# Designing a Minibinder for a MoaD/ThiS Family Protein

The target is an archaeal protein of the MoaD/ThiS family, small sulfur carriers that end in a Gly-Gly tail.

Target sequence: MLVKVRAFAQFREILGKEMDMNIPEGSTVLSLLRSIGASSPAFREQAFAGSGGPNDYILLMINRKRIDPLNDLSILLNEGDELAIFPPVAGG

The binder is an 86-residue helical minibinder.

Starting design: DKIFKILKKKFKKVRKLIEKLAGELFDEDLEDAIDINYDHISEFIEKKRKEDPGISDKELLSYINEMLAQLIQILKNMIEEKRKEQ

Two of its helices face the target. Helix 2 lies over a surface rich in arginine: binder residues Glu28, Asp29, Glu31, Asp32 and Glu43 form salt bridges with the target's Arg6, Arg64 and Arg66. Among these charges, Ala33 and Ile36 cover a greasy patch that includes the target's Leu59, Met61 and Phe86. Further along, His40, Ile41 and Phe44 meet the target's C-terminal tail, Pro87 to Gly92. Helix 3 adds Tyr63, Met67 and Gln70 against that tail, while Met78, Glu81 and Glu85 reach the target's Phe8, Arg12 and Lys17.

Structures and effects alike are computed, not measured: each effect comes from comparing a structure prediction model's interface scores for two designs. Each variant below starts from the best design so far.

## Glutamate 31 to glutamine, isoleucine 36 to asparagine, glutamate 43 to lysine, methionine 67 to arginine

Glu31 and Glu43 form salt bridges with the target's Arg64 and Arg66. Ile36 sits on the target's Leu59, Met61, Arg66 and Phe86, and Met67 on its tail.

The variant is predicted to be highly damaging, so the best design so far is unchanged. The binder settles in a different place, where Arg67 pairs with the target's Glu25, Asn36 hydrogen-bonds to its Asp72, and Lys43 lies near its Lys65, a like charge. Losing two acids and two nonpolar side chains together probably removes much of what favored the original site.

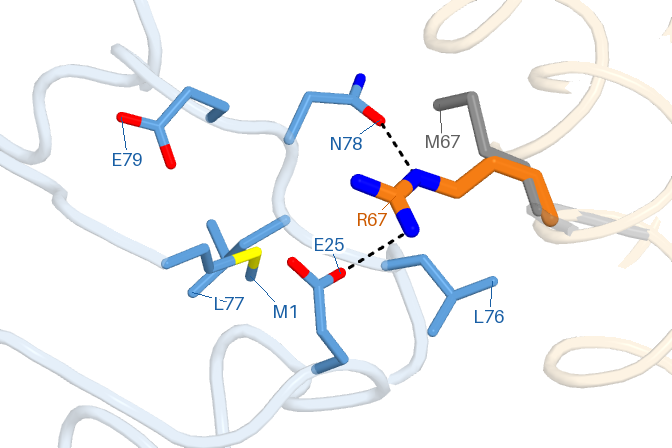
Close-up of methionine 67 to arginine, with the old binder laid onto the new pose: old side chain gray, new one orange, and the target's Met1, Glu25, Leu76, Leu77, Asn78 and Glu79 blue. These views use one predicted model apiece and draw its polar contacts as dashes; only those that persist from model to model count as bonds in the text.

## Glutamate 28 to serine, aspartate 29 to asparagine, isoleucine 36 to valine, glutamate 43 to aspartate

Glu28 pairs with the target's Arg64, and Asp29 with its Arg6 while also touching its Phe8. Ile36 and Glu43 hold the places described above.

By the score this variant is inferior, and it is not carried forward. Val36 keeps all of isoleucine's contacts and Asp43 keeps the salt bridge with the target's Arg66. Ser28 and Asn29 still touch their neighbors but, being uncharged, no longer form salt bridges, which is a likely part of the cost.

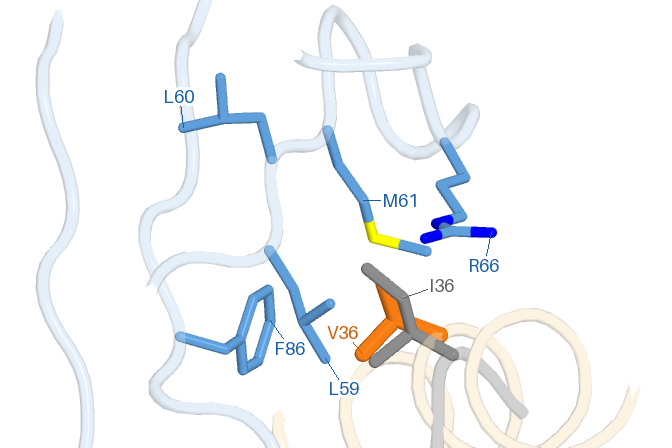
Isoleucine 36 to valine, beside the target's Leu59, Leu60, Met61, Arg66 and Phe86.

## Glutamate 28 to tyrosine, isoleucine 36 to valine, glutamate 85 to alanine

Here Glu28 again starts out paired with the target's Arg64. Glu85, near the end of helix 3, bridges the target's Arg12 and Lys17.

The variant ranks lower, and the best design so far stands. Tyr28 still lies against the target's Arg64 and Val36 again matches isoleucine's contacts, but Ala85 has no lasting contact. Asp29 and Asp32 pick up salt bridges with the target's Arg12 and Arg6, evidently without making up the difference. Alanine's lack of charge may contribute, though the three replacements cannot be separated.

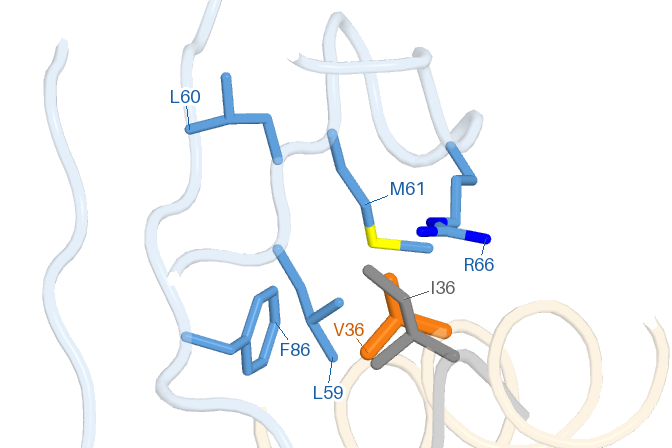
Isoleucine 36 to valine, in the variant that also carries Tyr28, with the target's Leu59, Leu60, Met61, Arg66 and Phe86.

## Isoleucine 36 to leucine, glutamate 66 to glutamine, methionine 78 to asparagine

Ile36 covers the greasy patch, Glu66 only grazes the target's Gly92, and Met78 rests on its Phe8.

This one is also inferior by the score and is set aside. Leu36 reproduces isoleucine's contacts, and Gln66 makes no more than a glancing touch, now to the target's Gly91. Asn78 has only slight contact with the target's Phe8, Ala9 and Arg12. A polar side chain probably suits Phe8 less well than methionine, but the blame cannot be assigned to one replacement.

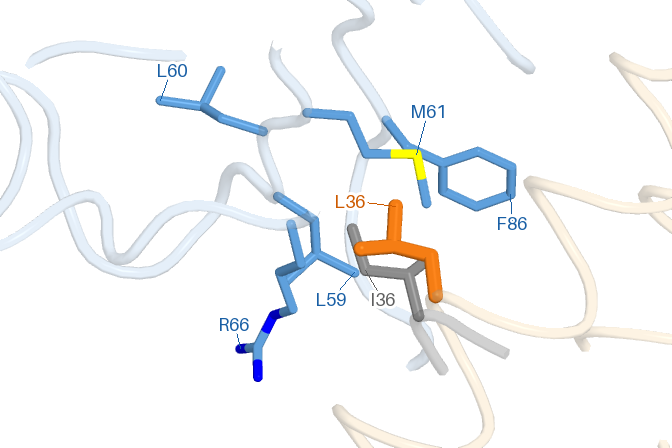
Isoleucine 36 to leucine, with the target's Leu59, Leu60, Met61, Arg66 and Phe86.

## Aspartate 29 to asparagine, leucine 71 to alanine, isoleucine 74 to valine, glutamate 81 to leucine

Asp29 and Glu81 form salt bridges with the target's Arg6 and Arg12. Leu71 and Ile74 make only light contact, mostly near the target's Val89.

The prediction is strongly damaging, and nothing is carried forward. The model no longer places the binder reliably, so there are no new contacts to interpret. Removing two negative charges that face arginines is a plausible factor.

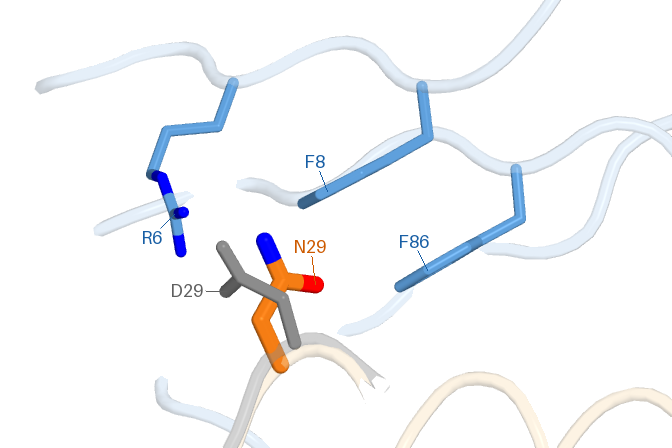
Aspartate 29 to asparagine, laid onto the earlier design's pose, near the target's Arg6, Phe8 and Phe86.

## Asparagine 37 to valine, isoleucine 41 to tyrosine, leucine 71 to tyrosine

All three positions lie near the target's tail. Asn37 skims Leu59 and Pro87 to Val89, Ile41 sits firmly on Val89, and Leu71 just reaches Val89.

The variant ranks far lower and is dropped. Its placement is too uncertain to read contacts from. Two added tyrosines may be too bulky for this edge, but that remains a guess.

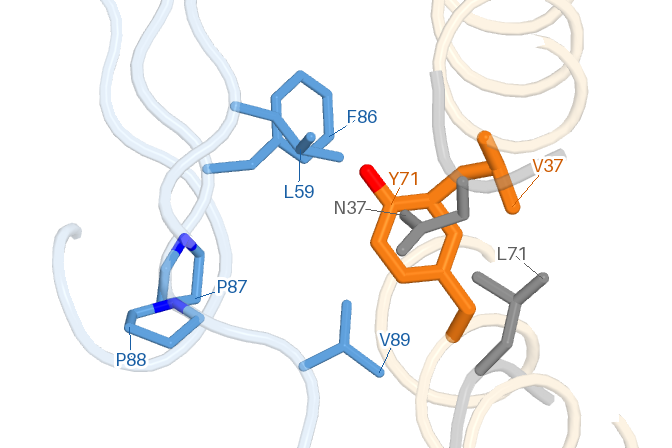
Leucine 71 to tyrosine and asparagine 37 to valine, with the target's Leu59, Phe86, Pro87, Pro88 and Val89.

## Glutamate 28 to arginine

Glu28 pairs with the target's Arg64 and lies against it. This replacement reverses the charge.

It is predicted to be tolerated, with essentially no change; the best design so far keeps Glu28. Arg28 still lies against the target's Arg64 and comes near Arg6, both like charges, but forms a salt bridge with the target's Glu82. That new pairing may offset the repulsion.

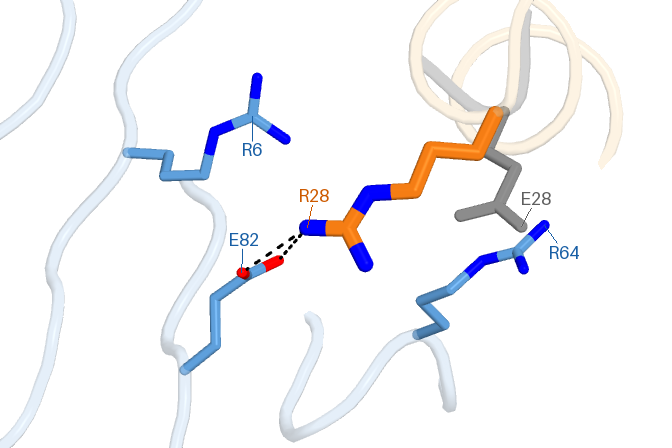
Glutamate 28 to arginine, with the target's Arg6, Arg64 and Glu82.

## Aspartate 29 to asparagine, glutamate 31 to arginine, aspartate 32 to tryptophan, glutamate 81 to lysine

Every original residue here is an acid paired with a target arginine: Asp29 with Arg6, Glu31 and Asp32 with Arg64, and Glu81 with Arg12.

The variant is predicted to be severely damaging, and the earlier design is retained. No dependable binding arrangement emerges. Exchanging four acids for neutral or positive side chains probably works against this arginine-rich surface.

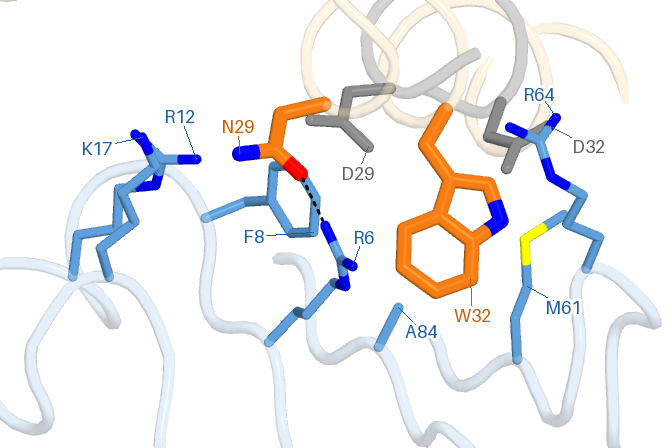
Aspartate 29 to asparagine and aspartate 32 to tryptophan, near the target's Arg6, Phe8, Arg12, Lys17, Met61, Arg64 and Ala84.

## Isoleucine 74 to methionine

Ile74, on helix 3, has only marginal contact with the target's Ala9 and Val89.

The replacement is predicted to be advantageous, and Met74 joins the best design so far. It now rests on the target's Ala9 and Pro87, and Gln70 gains contact with Ala90, while His40 loses its packing against Val89. The longer nonpolar side chain probably fills this edge better.

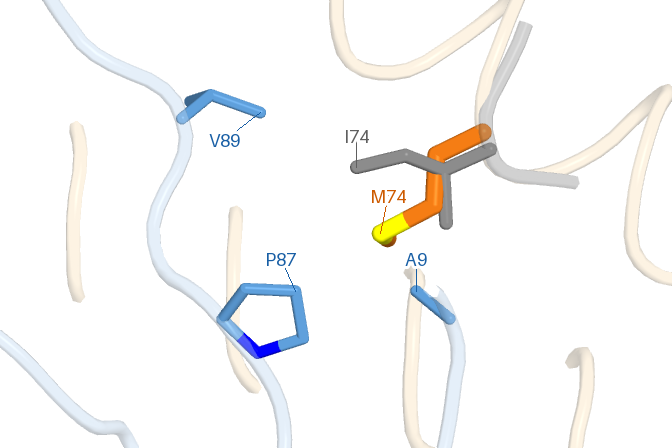
Isoleucine 74 to methionine, with the target's Ala9, Pro87 and Val89.

## Aspartate 32 to tyrosine

Asp32 forms a salt bridge with the target's Arg64 and touches its Met61.

Alone, this replacement is predicted to be highly damaging, so Asp32 stays. Tyr32 does find partners, lying against the target's Phe8, Arg64 and Phe86 and hydrogen-bonding to Glu82. However, Glu28 loses its packing on Arg64, and Met74 its contacts with Ala9 and Pro87. Tyrosine cannot replace the lost negative charge, and its bulk may disturb the neighbors.

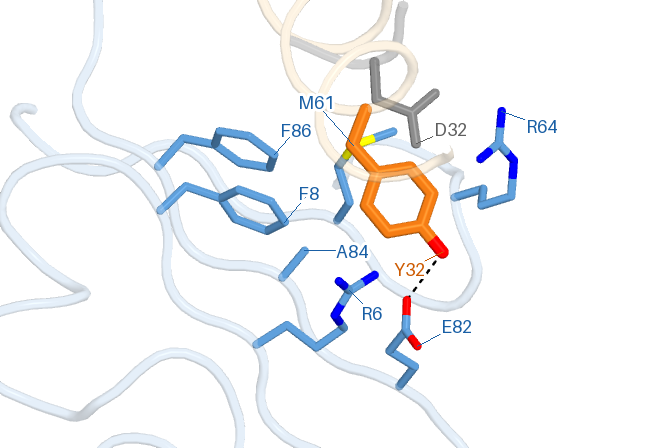
Aspartate 32 to tyrosine, with the target's Arg6, Phe8, Met61, Arg64, Glu82, Ala84 and Phe86.

## Glutamate 31 to methionine, histidine 40 to isoleucine, methionine 74 to leucine, glutamate 85 to aspartate

Glu31 pairs with the target's Arg64, and Glu85 with Arg12 and Lys17. His40 rests on Leu59 and Pro88 and hydrogen-bonds to the backbone of Val89. Met74 touches Ala9 and Pro87.

This variant ranks far lower, leaving the best design so far as it was. The predicted complex loses its definition. Isoleucine cannot supply histidine's side-chain hydrogen bond, one possible factor among four replacements.

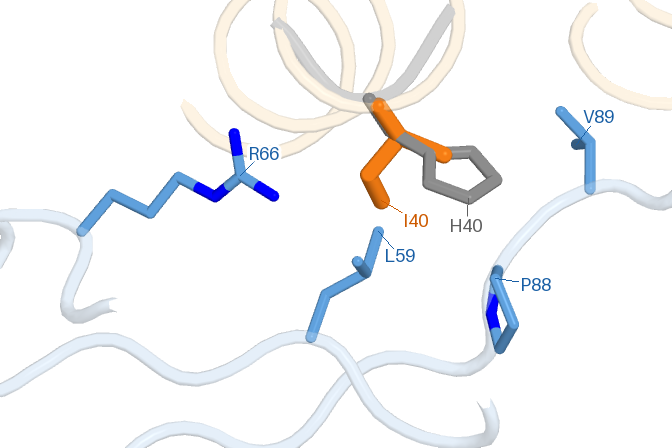
Histidine 40 to isoleucine, laid onto the earlier design's pose, with the target's Leu59, Arg66, Pro88 and Val89.

## Aspartate 29 to arginine, tyrosine 63 to isoleucine, leucine 71 to tyrosine

Asp29 pairs with the target's Arg6, Tyr63 lies over Gly91 and Gly92 of its tail, and Leu71 brushes Val89.

By the score the variant is far inferior, and it is discarded. Again the model commits to no clear pose. Arginine at 29 would bring positive charge toward the target's Arg6, a likely but unproven contributor.

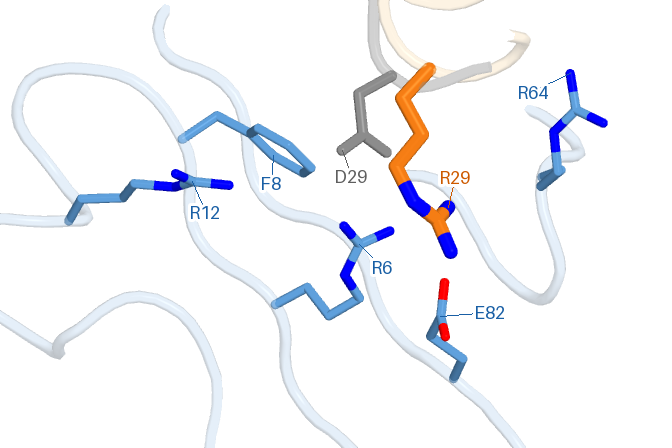
Aspartate 29 to arginine, laid onto the earlier design's pose, with the target's Arg6, Phe8, Arg12, Arg64 and Glu82.

## Aspartate 39 to glycine

Asp39 lies against the target's Arg66.

The replacement is tolerated, ranking about level, and the best design so far keeps Asp39. Gly39 hydrogen-bonds to Arg66 through its own backbone, which may compensate for the missing side chain, although Met74 loses contact with Pro87.

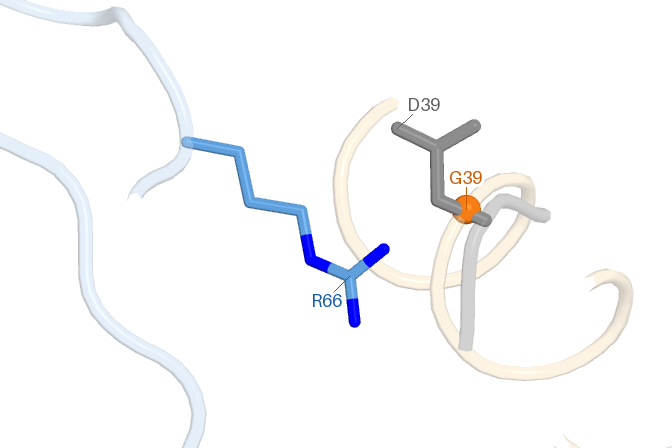
Aspartate 39 to glycine, with the target's Arg66.

## Glutamate 43 to aspartate

Glu43 forms a salt bridge with the target's Arg66.

The score hardly moves, so this replacement too is predicted to be tolerated and Glu43 remains. Asp43 keeps the salt bridge, as expected from a side chain of the same charge.

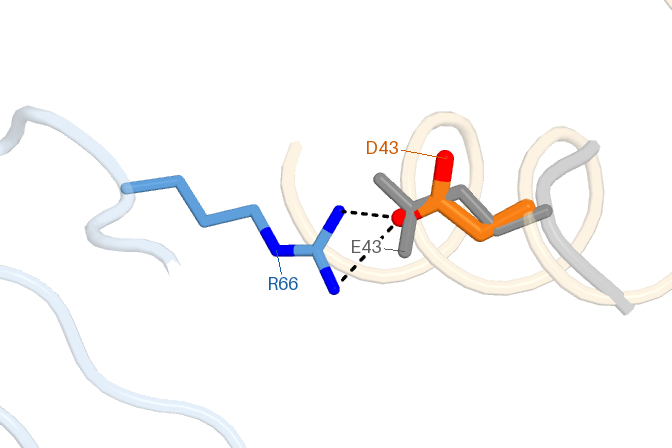
Glutamate 43 to aspartate, with the target's Arg66.

## Alanine 33 to methionine, asparagine 37 to glutamine, glutamate 43 to aspartate

Ala33 makes a small contact with the target's Phe86, Asn37 skims the start of the tail, and Glu43 pairs with Arg66.

The variant is superior by the score, and all three replacements are carried forward. Met33 stays on Phe86. Gln37 now packs on Pro88 and Val89 and hydrogen-bonds to the backbone of Pro87 and Val89. Asp43 keeps its salt bridge, and His40 touches Val89 again. Since aspartate 43 alone changes little, the gain more likely involves Met33, Gln37 or both.

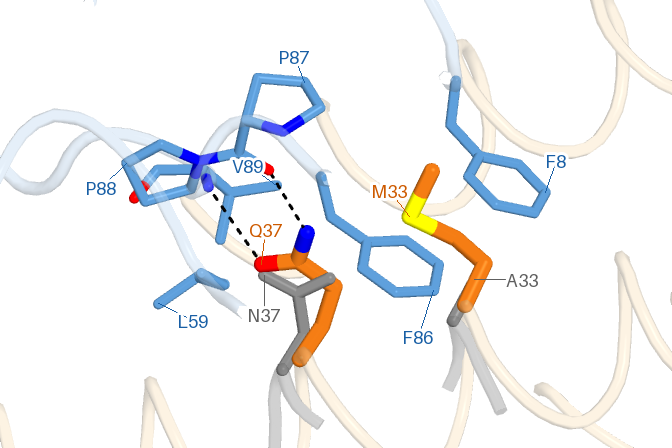
Asparagine 37 to glutamine and alanine 33 to methionine, with the target's Phe8, Leu59, Phe86, Pro87, Pro88 and Val89.

## Glutamate 28 to arginine, aspartate 39 to glycine, glutamine 70 to asparagine, lysine 84 to alanine

Glu28 pairs with the target's Arg64 and Asp39 lies on Arg66. Gln70 packs on Val89 and Ala90 and hydrogen-bonds to the backbone of Ala90. Lys84 has no steady contact.

The variant ranks higher and becomes the best design so far, with all four replacements. Arg28 again pairs with Glu82, Gly39 only grazes Arg66, and Asn70 keeps the hydrogen bond to Ala90. His40 gives up its contacts with Val89, and Phe44 shifts from Gly91 to Gly92. These contacts do not clearly explain the gain: Arg28 and Gly39 were each neutral alone in earlier backgrounds, and the other two are untested singly.

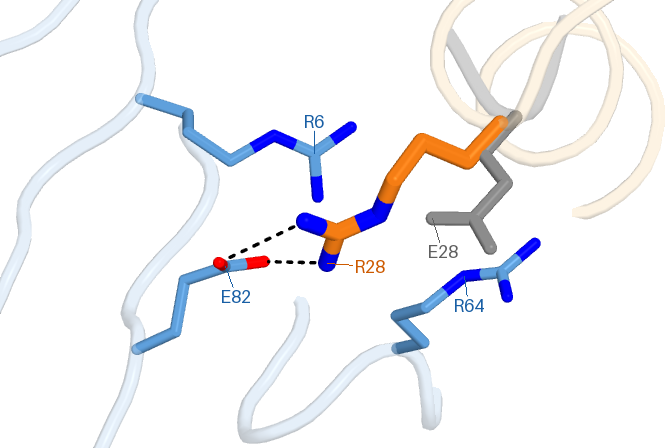
Glutamate 28 to arginine, with the target's Arg6, Arg64 and Glu82.

## The final design

This last variant is the best overall, and it ranks far higher than the starting design. Its interface is predicted with confidence.

Final design: DKIFKILKKKFKKVRKLIEKLAGELFDRDLEDMIDIQYGHISDFIEKKRKEDPGISDKELLSYINEMLANLIQMLKNMIEEKRAEQ

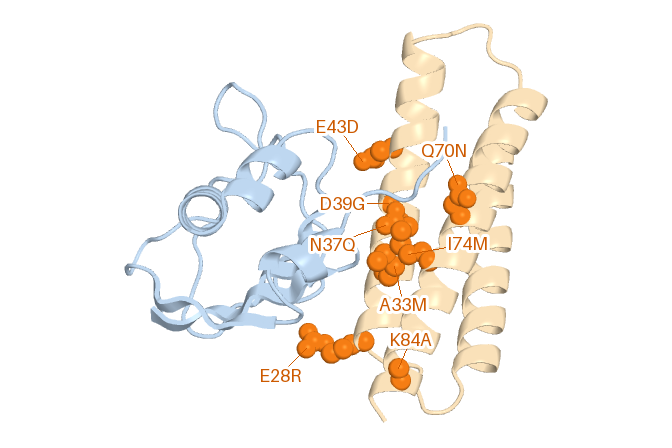
The whole final complex, target pale blue and binder pale orange, with side chains that differ from the start shown as orange spheres.

## What this target wants from a binder

The predictions favor negative charge along helix 2. Asp29, Glu31, Asp32 and Asp43 face the target's Arg6, Arg12, Arg64 and Arg66. The clearest evidence is at 32, where tyrosine alone is highly damaging. At 43, aspartate serves as well as glutamate. Neutral or positive replacements at 29 and 31 appear only in lower-ranking combinations, so their individual costs are unknown. Position 28 is more flexible, since arginine can pair with the target's Glu82.

Between the charges, nonpolar side chains suit positions 33 and 36, over the target's Phe86 and its neighbors. Valine and leucine at 36 keep isoleucine's contacts, but they were tried only alongside other replacements in lower-ranking variants.

Along the tail, the predictions favor side chains that combine packing with hydrogen bonds to the target's backbone, as Gln37 and Asn70 do, supported by Ile41, Phe44, Tyr63 and Met67. Methionine at 74 is the one gain seen from a single replacement, though its exact contacts shift between designs.

What to avoid is losing several of the acids at once, or putting an aromatic residue at 32. More tentatively, be wary of tyrosine at 71: both variants carrying it lose a clear pose, but never with that replacement alone.